User: How can a small protein cover exposed, oily β-strands while also accommodating their backbone polar groups and the charged side chains nearby? That is the problem at this site on ACP synthase from Cyanophyceae.

Target sequence: MALLLPNPPQTINGGLKIFFPEQQPSAGLKGIGVDIAPIAKMVKWIERYDRETLNLIFTPSEIERCQAHPHPPQAFAVCFATKEAVGKALSTGLVGIDWHEIEANLSSHQLTICLHGKAIAIAEQKQIQQWLASWCHWEERVLVWVVAQ

Starting minibinder: MKFSENVKKLVAAPLDLILKLLKEEDVKEEVKIVENAADDDDEFSEDKEELYRYILKYLKENIDKKYEVEEGELKIYDDDNIYRYYVVKLKKKQ

Structure prediction before any mutation:
Amino acid sequence: MALLLPNPPQTINGGLKIFFPEQQPSAGLKGIGVDIAPIAKMVKWIERYDRETLNLIFTPSEIERCQAHPHPPQAFAVCFATKEAVGKALSTGLVGIDWHEIEANLSSHQLTICLHGKAIAIAEQKQIQQWLASWCHWEERVLVWVVAQ
Amino acid sequence: MKFSENVKKLVAAPLDLILKLLKEEDVKEEVKIVENAADDDDEFSEDKEELYRYILKYLKENIDKKYEVEEGELKIYDDDNIYRYYVVKLKKKQ
């Protein structure tokens, strides 16, 4: 039986917000990953690298969404941390997976995950059928939680 | 560095949902929570260490008694590199 998650985002004392996935977690936890990523590093990356270089890490769709976000470096940091958290949830890091094969879709406050290529095969081998993500930010950091089910 | 109490609440909120699921389901296998080990050139290595310690403490204090919480380490070998991850293992007691 699935648990209901709050939607819209929860506000923590001091005005900090956490954003939960719309879909509820269900039974069959396969893995959980967490990552903190610095926003300032993303500022440096998007200033330094052209689109083709960024496409080594981010899909074209990720770049478009992040660039349209009210806070683009924050959005890029969330997507980057999502890829790291997925690798942790798989217990493999990103060995055998290209970074862009883990696509994070951040629109407004909702974060979803779509796998491509070799990442699909690895997830299927581990019998993972669903990916859920929660995220927050504070003090030039983002934090992403990923649940594999 | 140490997280503020508000940041700890941000970390705990997803954990509470996981703890509720684990109370309600009969998990037969270990569930692993994986966090990066502090390593090399990661400028946020102290944040990651604090996150790991907090997750471990929170789970030990709050998880259903049918589970035990264990520390672990995962090493991943990729060409010339060794990547190390701190792991929190949740294992159902016999």

Advisor: It has to balance burying nonpolar surface against the cost of taking polar groups out of water. All structures and binding changes here are computed rather than measured. Each design mutates the best binder so far, called the reference, and is compared with it.

User: Binder Leu10 touches target Ile12, Leu16, Ile18 and Cys136, while binder Val34 touches target Lys88 and shares a backbone hydrogen bond with target Ile32. Compared with the starting reference, does p.Leu10Phe with p.Val34Ile show improved binding?

Advisor: No, predicted binding declines. The binder shifts, with its Phe10 against a target patch including Cys136, Leu143 and Trp145. Its Ile34 meets target Ser91 but loses the backbone bond. Poorer strand pairing may contribute, though neither mutation is tested alone.

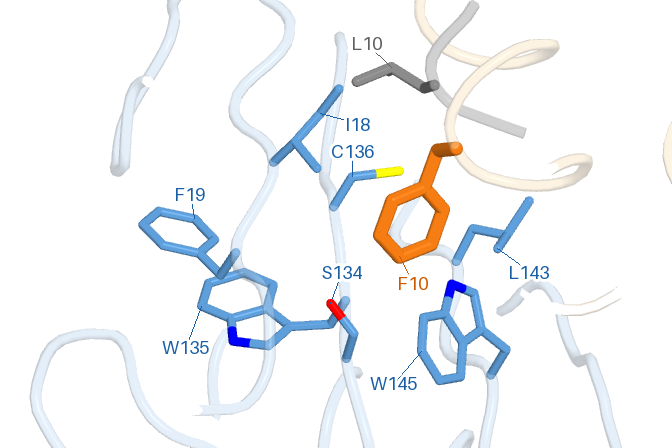
The p.Leu10Phe site, with the old side chain gray, the new one orange, and target residues including Cys136, Leu143 and Trp145 blue. The close-ups each come from a single predicted structure, whose polar contacts are dashed; the description keeps to bonds found in a majority of the models.

User: Binder Val7 rests on target Trp138, and binder Pro14 on target Ile18 and Trp145. Does p.Val7Trp with p.Pro14Phe outperform the reference?

Advisor: No, they are predicted to perform alike, so the reference stays. Binder Trp7 still meets target Trp138, and binder Phe14 lies against target Ser134 and Trp145. The larger rings seem to exchange contacts without net benefit.

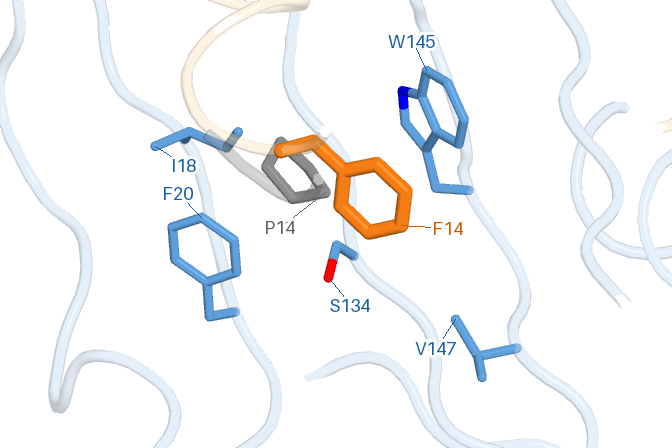
Mutation p.Pro14Phe beside target Ile18, Ser134 and Trp145.

User: Binder Glu43 only grazes target Pro38. Does p.Glu43Arg improve binding when paired with p.Val7Asp, which replaces the valine against target Trp138?

Advisor: No, it makes predicted binding far worse. Yet binder Asp7 hydrogen-bonds to target Trp138 and forms a salt bridge with target Arg141, while binder Arg43 pairs with target Glu84. These gains may not repay stripping water from a carboxylate. Binder Lys48 also approaches the like-charged target Lys88.

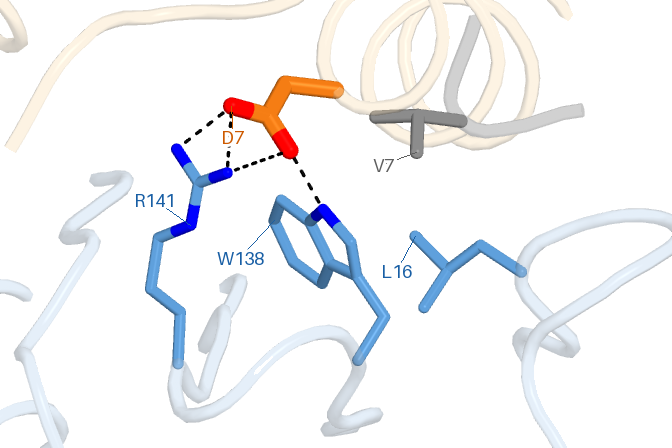
Mutation p.Val7Asp with target Leu16, Trp138 and Arg141.

User: Binder Ile33 contacts target Ile32, and binder Asp47 forms a salt bridge with target Arg141. Which way does binding move with p.Ile33Met and p.Asp47Met?

Advisor: Downward: modelled binding deteriorates. Binder Met33 keeps the same partner, and binder Met47 touches target Ile36 and Arg141 without pairing charges. The missing salt bridge could be responsible, as could a more flexible side chain on the strand.

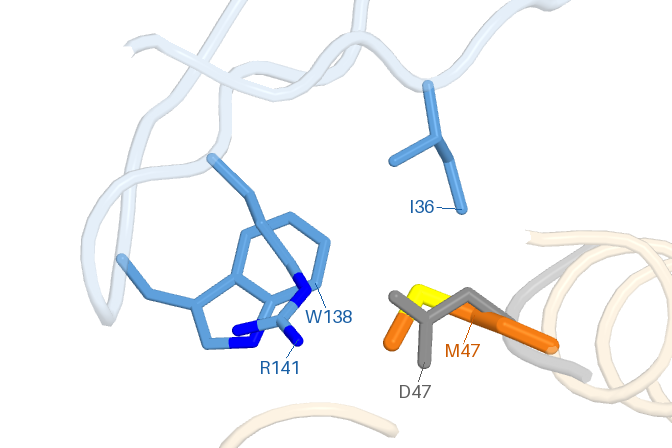
Mutation p.Asp47Met near target Ile36, Trp138 and Arg141.

User: Binder Pro14 sits in the first helix against target Ile18 and Trp145, while binder Glu24 has no lasting target contact. What is the verdict on p.Pro14Asn with p.Glu24Gln?

Advisor: Favourable; predicted binding goes up, and this becomes the reference. Binder Asn14 hydrogen-bonds to target Trp145, which binder Val11 now touches too, and binder Leu10 reaches target Ser134 and Trp135. Binder Gln24 remains unengaged. Replacing proline with a small polar residue plausibly seats the helix better, although the two mutations are not separated.

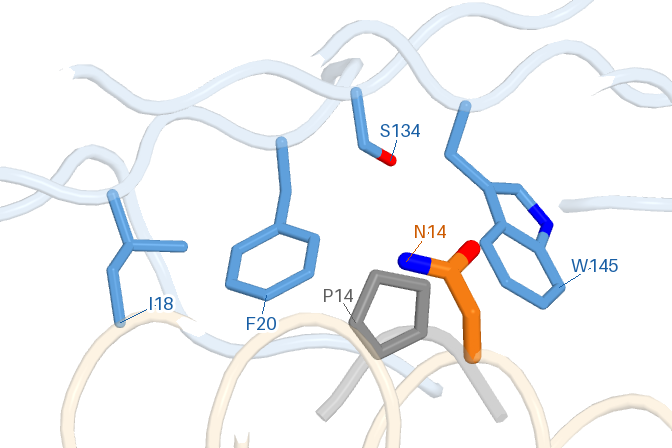
Mutation p.Pro14Asn beside target Ile18, Ser134 and Trp145.

User: Binder Leu17 and Leu21 now both touch target Pro25, and the latter also meets target Leu29. How do you rate p.Leu17Phe with p.Leu21Ala?

Advisor: Neutral, most likely, according to the prediction, so neither is kept. Binder Phe17 reaches target Pro6, Gln24 and Pro25, while binder Ala21 meets target Ser26. The added ring may offset the lost leucine contacts.

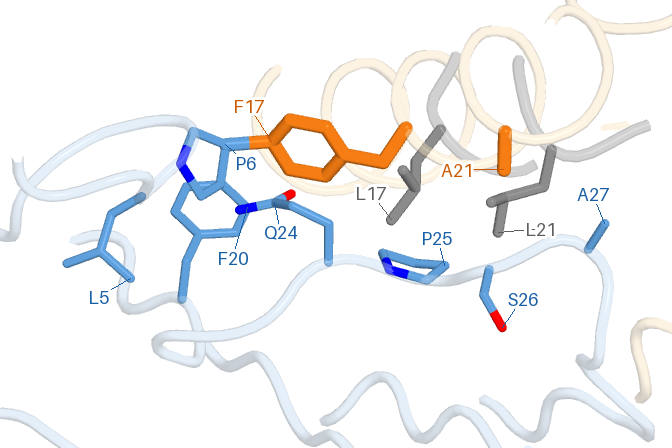
Mutations p.Leu17Phe and p.Leu21Ala among target Pro6, Gln24, Pro25 and Ser26.

User: Binder Leu10 nestles against target Ile18, Ser134, Trp135 and Cys136, and binder Leu21 against target Pro25 and Leu29. Is binding improved over the reference with p.Leu10Ala and p.Leu21Met?

Advisor: No, computed binding declines. Binder Ala10 merely brushes target Ile12, binder Met21 meets target Phe20 and Leu29, and binder Asn14 loses its hydrogen bond. Alanine probably leaves too much of the target's sheet uncovered.

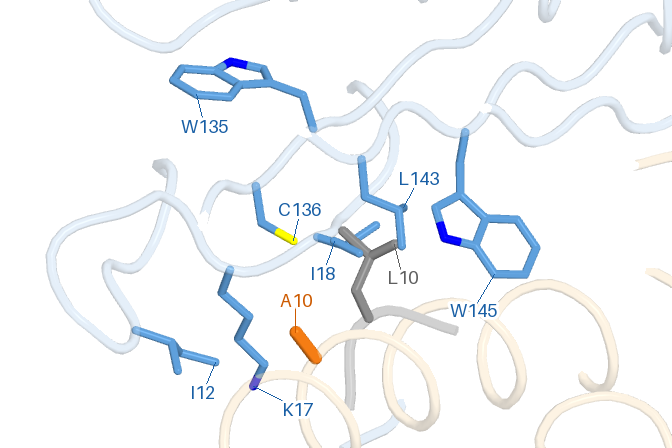
Mutation p.Leu10Ala with target Ile12, Ile18, Trp135 and Cys136.

User: Binder Leu21 and Val31 share target Leu29 as a partner. Does p.Leu21Pro with p.Val31Ala outperform the reference?

Advisor: No, it is predicted to underperform by a wide margin. Neither new residue holds a steady target contact, and binder Ile55 leaves target Trp145. Lost nonpolar contact is a likely cost, and proline may also distort the helix because it lacks a backbone NH.

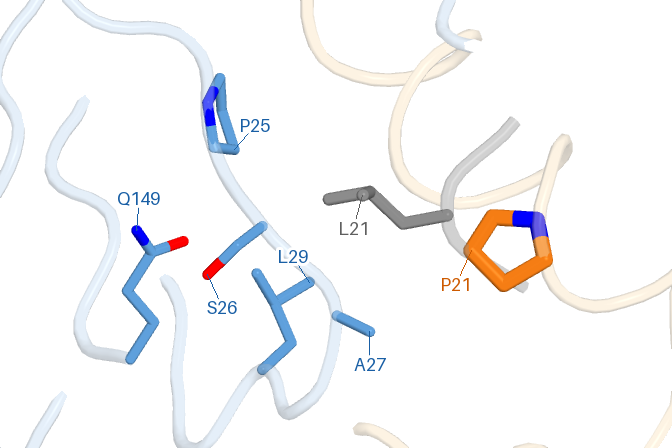
Mutation p.Leu21Pro near target Pro25, Ser26 and Leu29.

User: Binder Val11 and Asn14 both lean on target Trp145, the asparagine adding a hydrogen bond. Does p.Val11Tyr with p.Asn14Ile improve binding?

Advisor: No, binding is expected to be much worse. Binder Tyr11 reaches target Val34 and Leu143, and binder Ile14 touches target Leu143 and Trp145. The binder shifts, drawing its Leu10 off target Ser134 and Trp135, which suggests that the new side chains do not fit the previous seating.

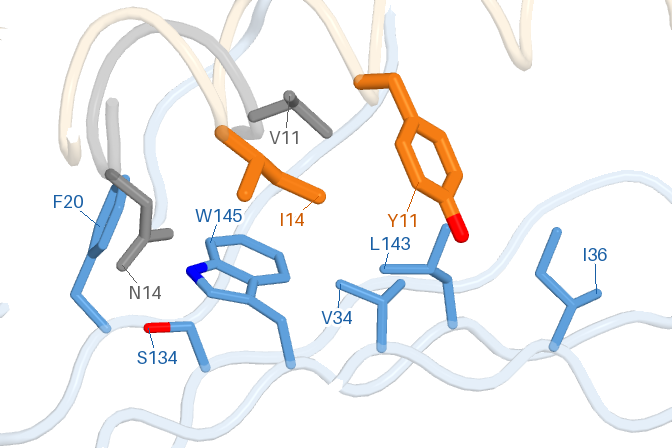
Mutations p.Val11Tyr and p.Asn14Ile with target Val34, Leu143 and Trp145.

User: Binder Leu10 covers target Ile18 and Ser134 through Cys136, while binder Phe44, in a loop, touches target Ile36, Pro38 and Arg141. In which direction does binding change with p.Leu10Phe and p.Phe44Leu?

Advisor: Upward: predicted binding improves, and both mutations join the reference. Binder Phe10 spans target Leu16, Ser134, Trp135, Cys136, Leu143 and Trp145, while binder Leu44 keeps the loop's partners. Broader coverage of the sheet may outweigh the loss of binder Asn14's hydrogen bond to target Trp145. The same phenylalanine appears in the losing design with p.Val34Ile, so the accompanying residues seem to matter.

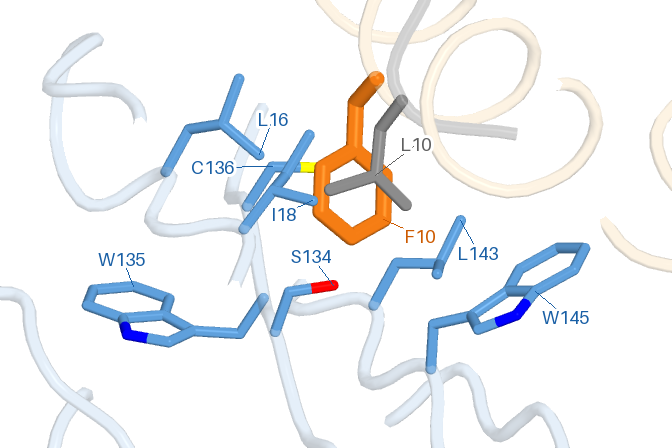
Mutation p.Leu10Phe among target Leu16, Cys136, Leu143 and Trp145.

User: Binder Lys32 and Val34 pair through their backbones with the target strand carrying Ile32, and the binder's valine also touches target Lys88. What verdict do you give p.Lys32Glu with p.Val34Ile?

Advisor: Unfavourable; modelled binding goes down. The backbone bonds persist and binder Ile34 adds target Ser91, while binder Phe10 loses target Leu16. These small changes do not clearly explain the decline.

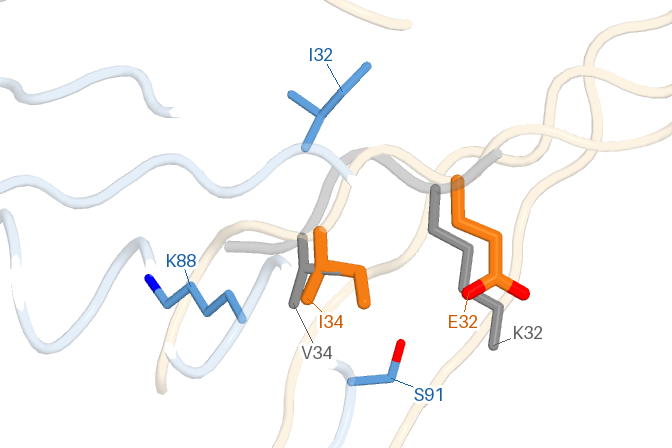
Mutations p.Lys32Glu and p.Val34Ile beside target Ile32, Lys88 and Ser91.

User: Binder Leu22 contacts target Leu29, and binder Leu51, in the second helix, contacts target Ile36 and Leu143. Rate p.Leu22Ile with p.Leu51Thr.

Advisor: Most likely neutral in predicted binding, leaving the reference unchanged. Binder Ile22 keeps its partner, while binder Thr51 only skims the leucine's former neighbours. Binder Asp47 now touches target Ile36, perhaps compensating.

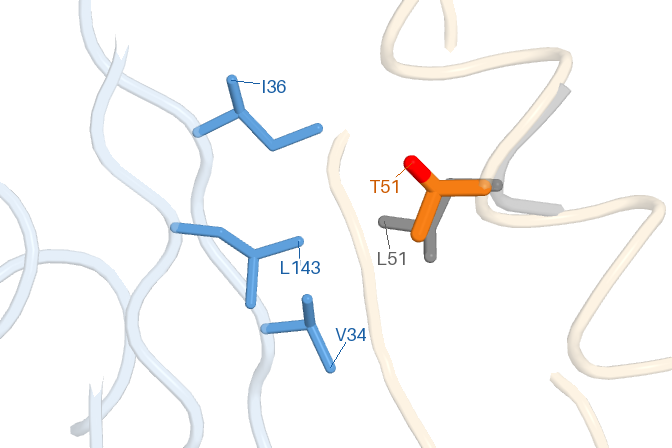
Mutation p.Leu51Thr near target Val34, Ile36 and Leu143.

User: Binder Asn6 hardly reaches target Asn13, and binder Glu43 just brushes target Pro38 and Arg141. Against the reference, does p.Asn6Tyr with p.Glu43Ala show improved binding?

Advisor: No, computed binding is on a par, and neither is carried forward. Binder Ala43 stays marginal. Binder Tyr6 gains target Leu16 and Cys136, but binder Phe10 loses that same leucine, so contact may simply be redistributed.

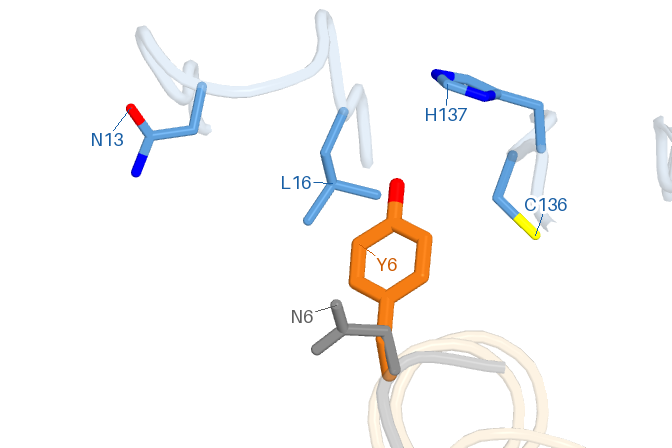
Mutation p.Asn6Tyr with target Asn13, Leu16 and Cys136.

User: Binder Leu21 lies against target Leu29, and binder Tyr85 against target Lys88. Does p.Leu21Tyr with p.Tyr85His outperform the reference?

Advisor: No, it underperforms in the prediction. Binder Tyr21 touches target Pro25, Gly28 and Leu29 and hydrogen-bonds to that leucine's backbone, while binder His85 retains its partner. Binder Leu22 loses target Leu29, so the tyrosine may crowd out its neighbour, though the histidine could also be costly.

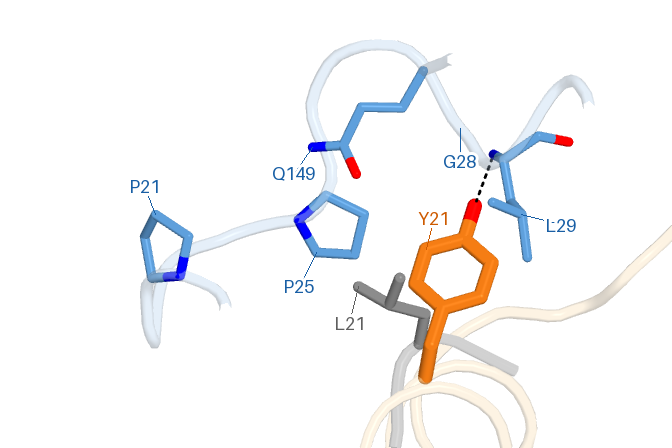
Mutation p.Leu21Tyr beside target Pro25, Gly28 and Leu29.

User: Binder Met1 has no stable partner, whereas binder Phe10 covers the patch around target Cys136 and Trp145. Does p.Met1Tyr with p.Phe10Met improve binding?

Advisor: No, it worsens predicted binding. Binder Tyr1 stays unengaged, and binder Met10 keeps all the ring's partners while adding target Ile18. The contacts alone do not explain this; a rigid, flat ring may fit better than a flexible chain.

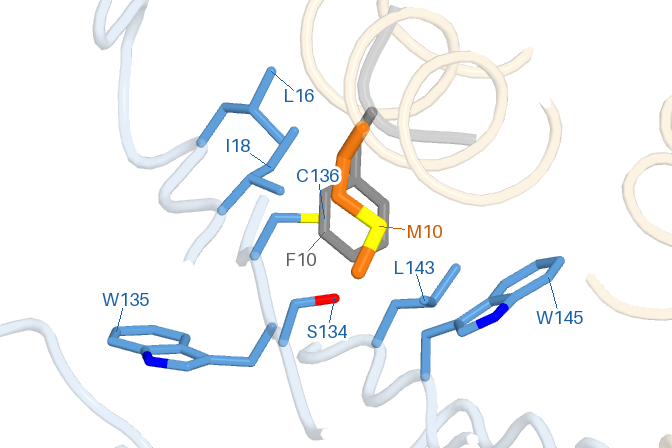
Mutation p.Phe10Met among target Ile18, Cys136 and Trp145.

User: Binder Phe10 also reaches target Leu16 and Leu143, and binder Leu22 meets target Leu29. Which way does binding go with p.Phe10His and p.Leu22Val?

Advisor: Downward: binding is expected to deteriorate. Binder His10 keeps target Ser134 through Cys136 but loses target Leu16, Leu143 and Trp145, and binder Val22 scarcely reaches its partner. Both the smaller, more polar ring and the shorter chain probably bury less oily surface.

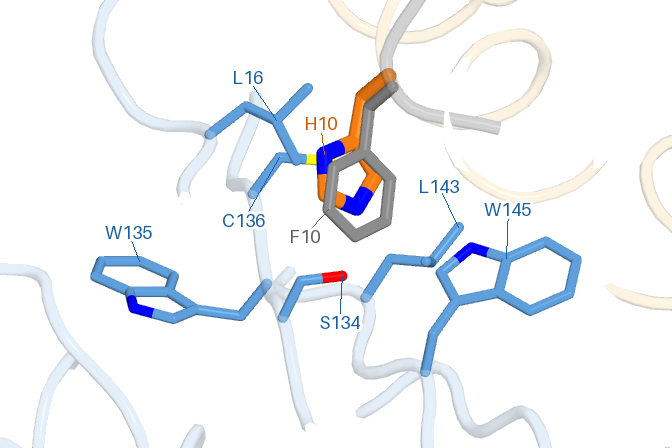
Mutation p.Phe10His with target Ser134, Cys136, Leu143 and Trp145.

User: Which design is best overall?

Advisor: The one carrying p.Leu10Phe, p.Pro14Asn, p.Glu24Gln and p.Phe44Leu, which is predicted to bind far better than the start and has a confidently modelled interface.

Its sequence: MKFSENVKKFVAANLDLILKLLKQEDVKEEVKIVENAADDDDELSEDKEELYRYILKYLKENIDKKYEVEEGELKIYDDDNIYRYYVVKLKKKQ

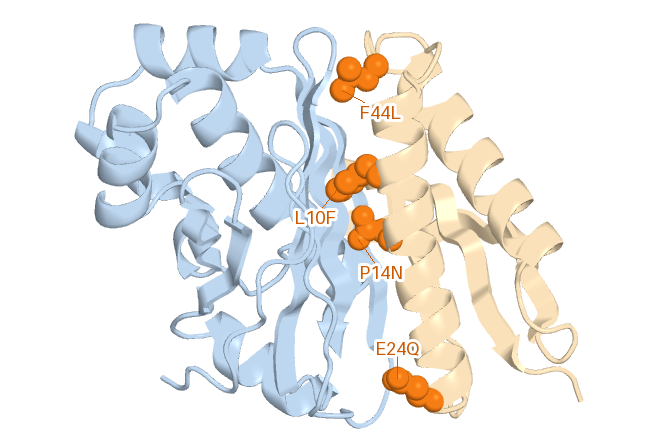
The whole final complex, with the target pale blue, the binder pale orange and side chains that differ from the start as orange spheres.

User: What does this target want from a binder?

Advisor: Because the mutations come in pairs, individual preferences are inferences. The predictions favour a helix with a fitted nonpolar face: binder Phe10 over target Cys136, Leu143 and Trp145, binder Val7 against target Trp138, and compact binder Val11 and Asn14 beside target Trp145. In the best design, that asparagine hydrogen-bonds to target Ser134.

They also favour aliphatic side chains at binder positions 21, 22 and 31 around target Leu29, and backbone pairing from binder Lys32 and Val34 to the target's strand. Binder Asp47 supplies a negative charge for target Arg141, with binder Leu44 covering nonpolar surface nearby.

They disfavour designs with a small, flexible or polar residue at binder position 10, aspartate at 7, proline at 21, isoleucine at 34, or added bulk at 11 and 14 together. Extra contacts alone do not reliably improve predicted binding; the favoured designs cover the target's oily sheet while preserving the strand pairing and the salt bridge to target Arg141.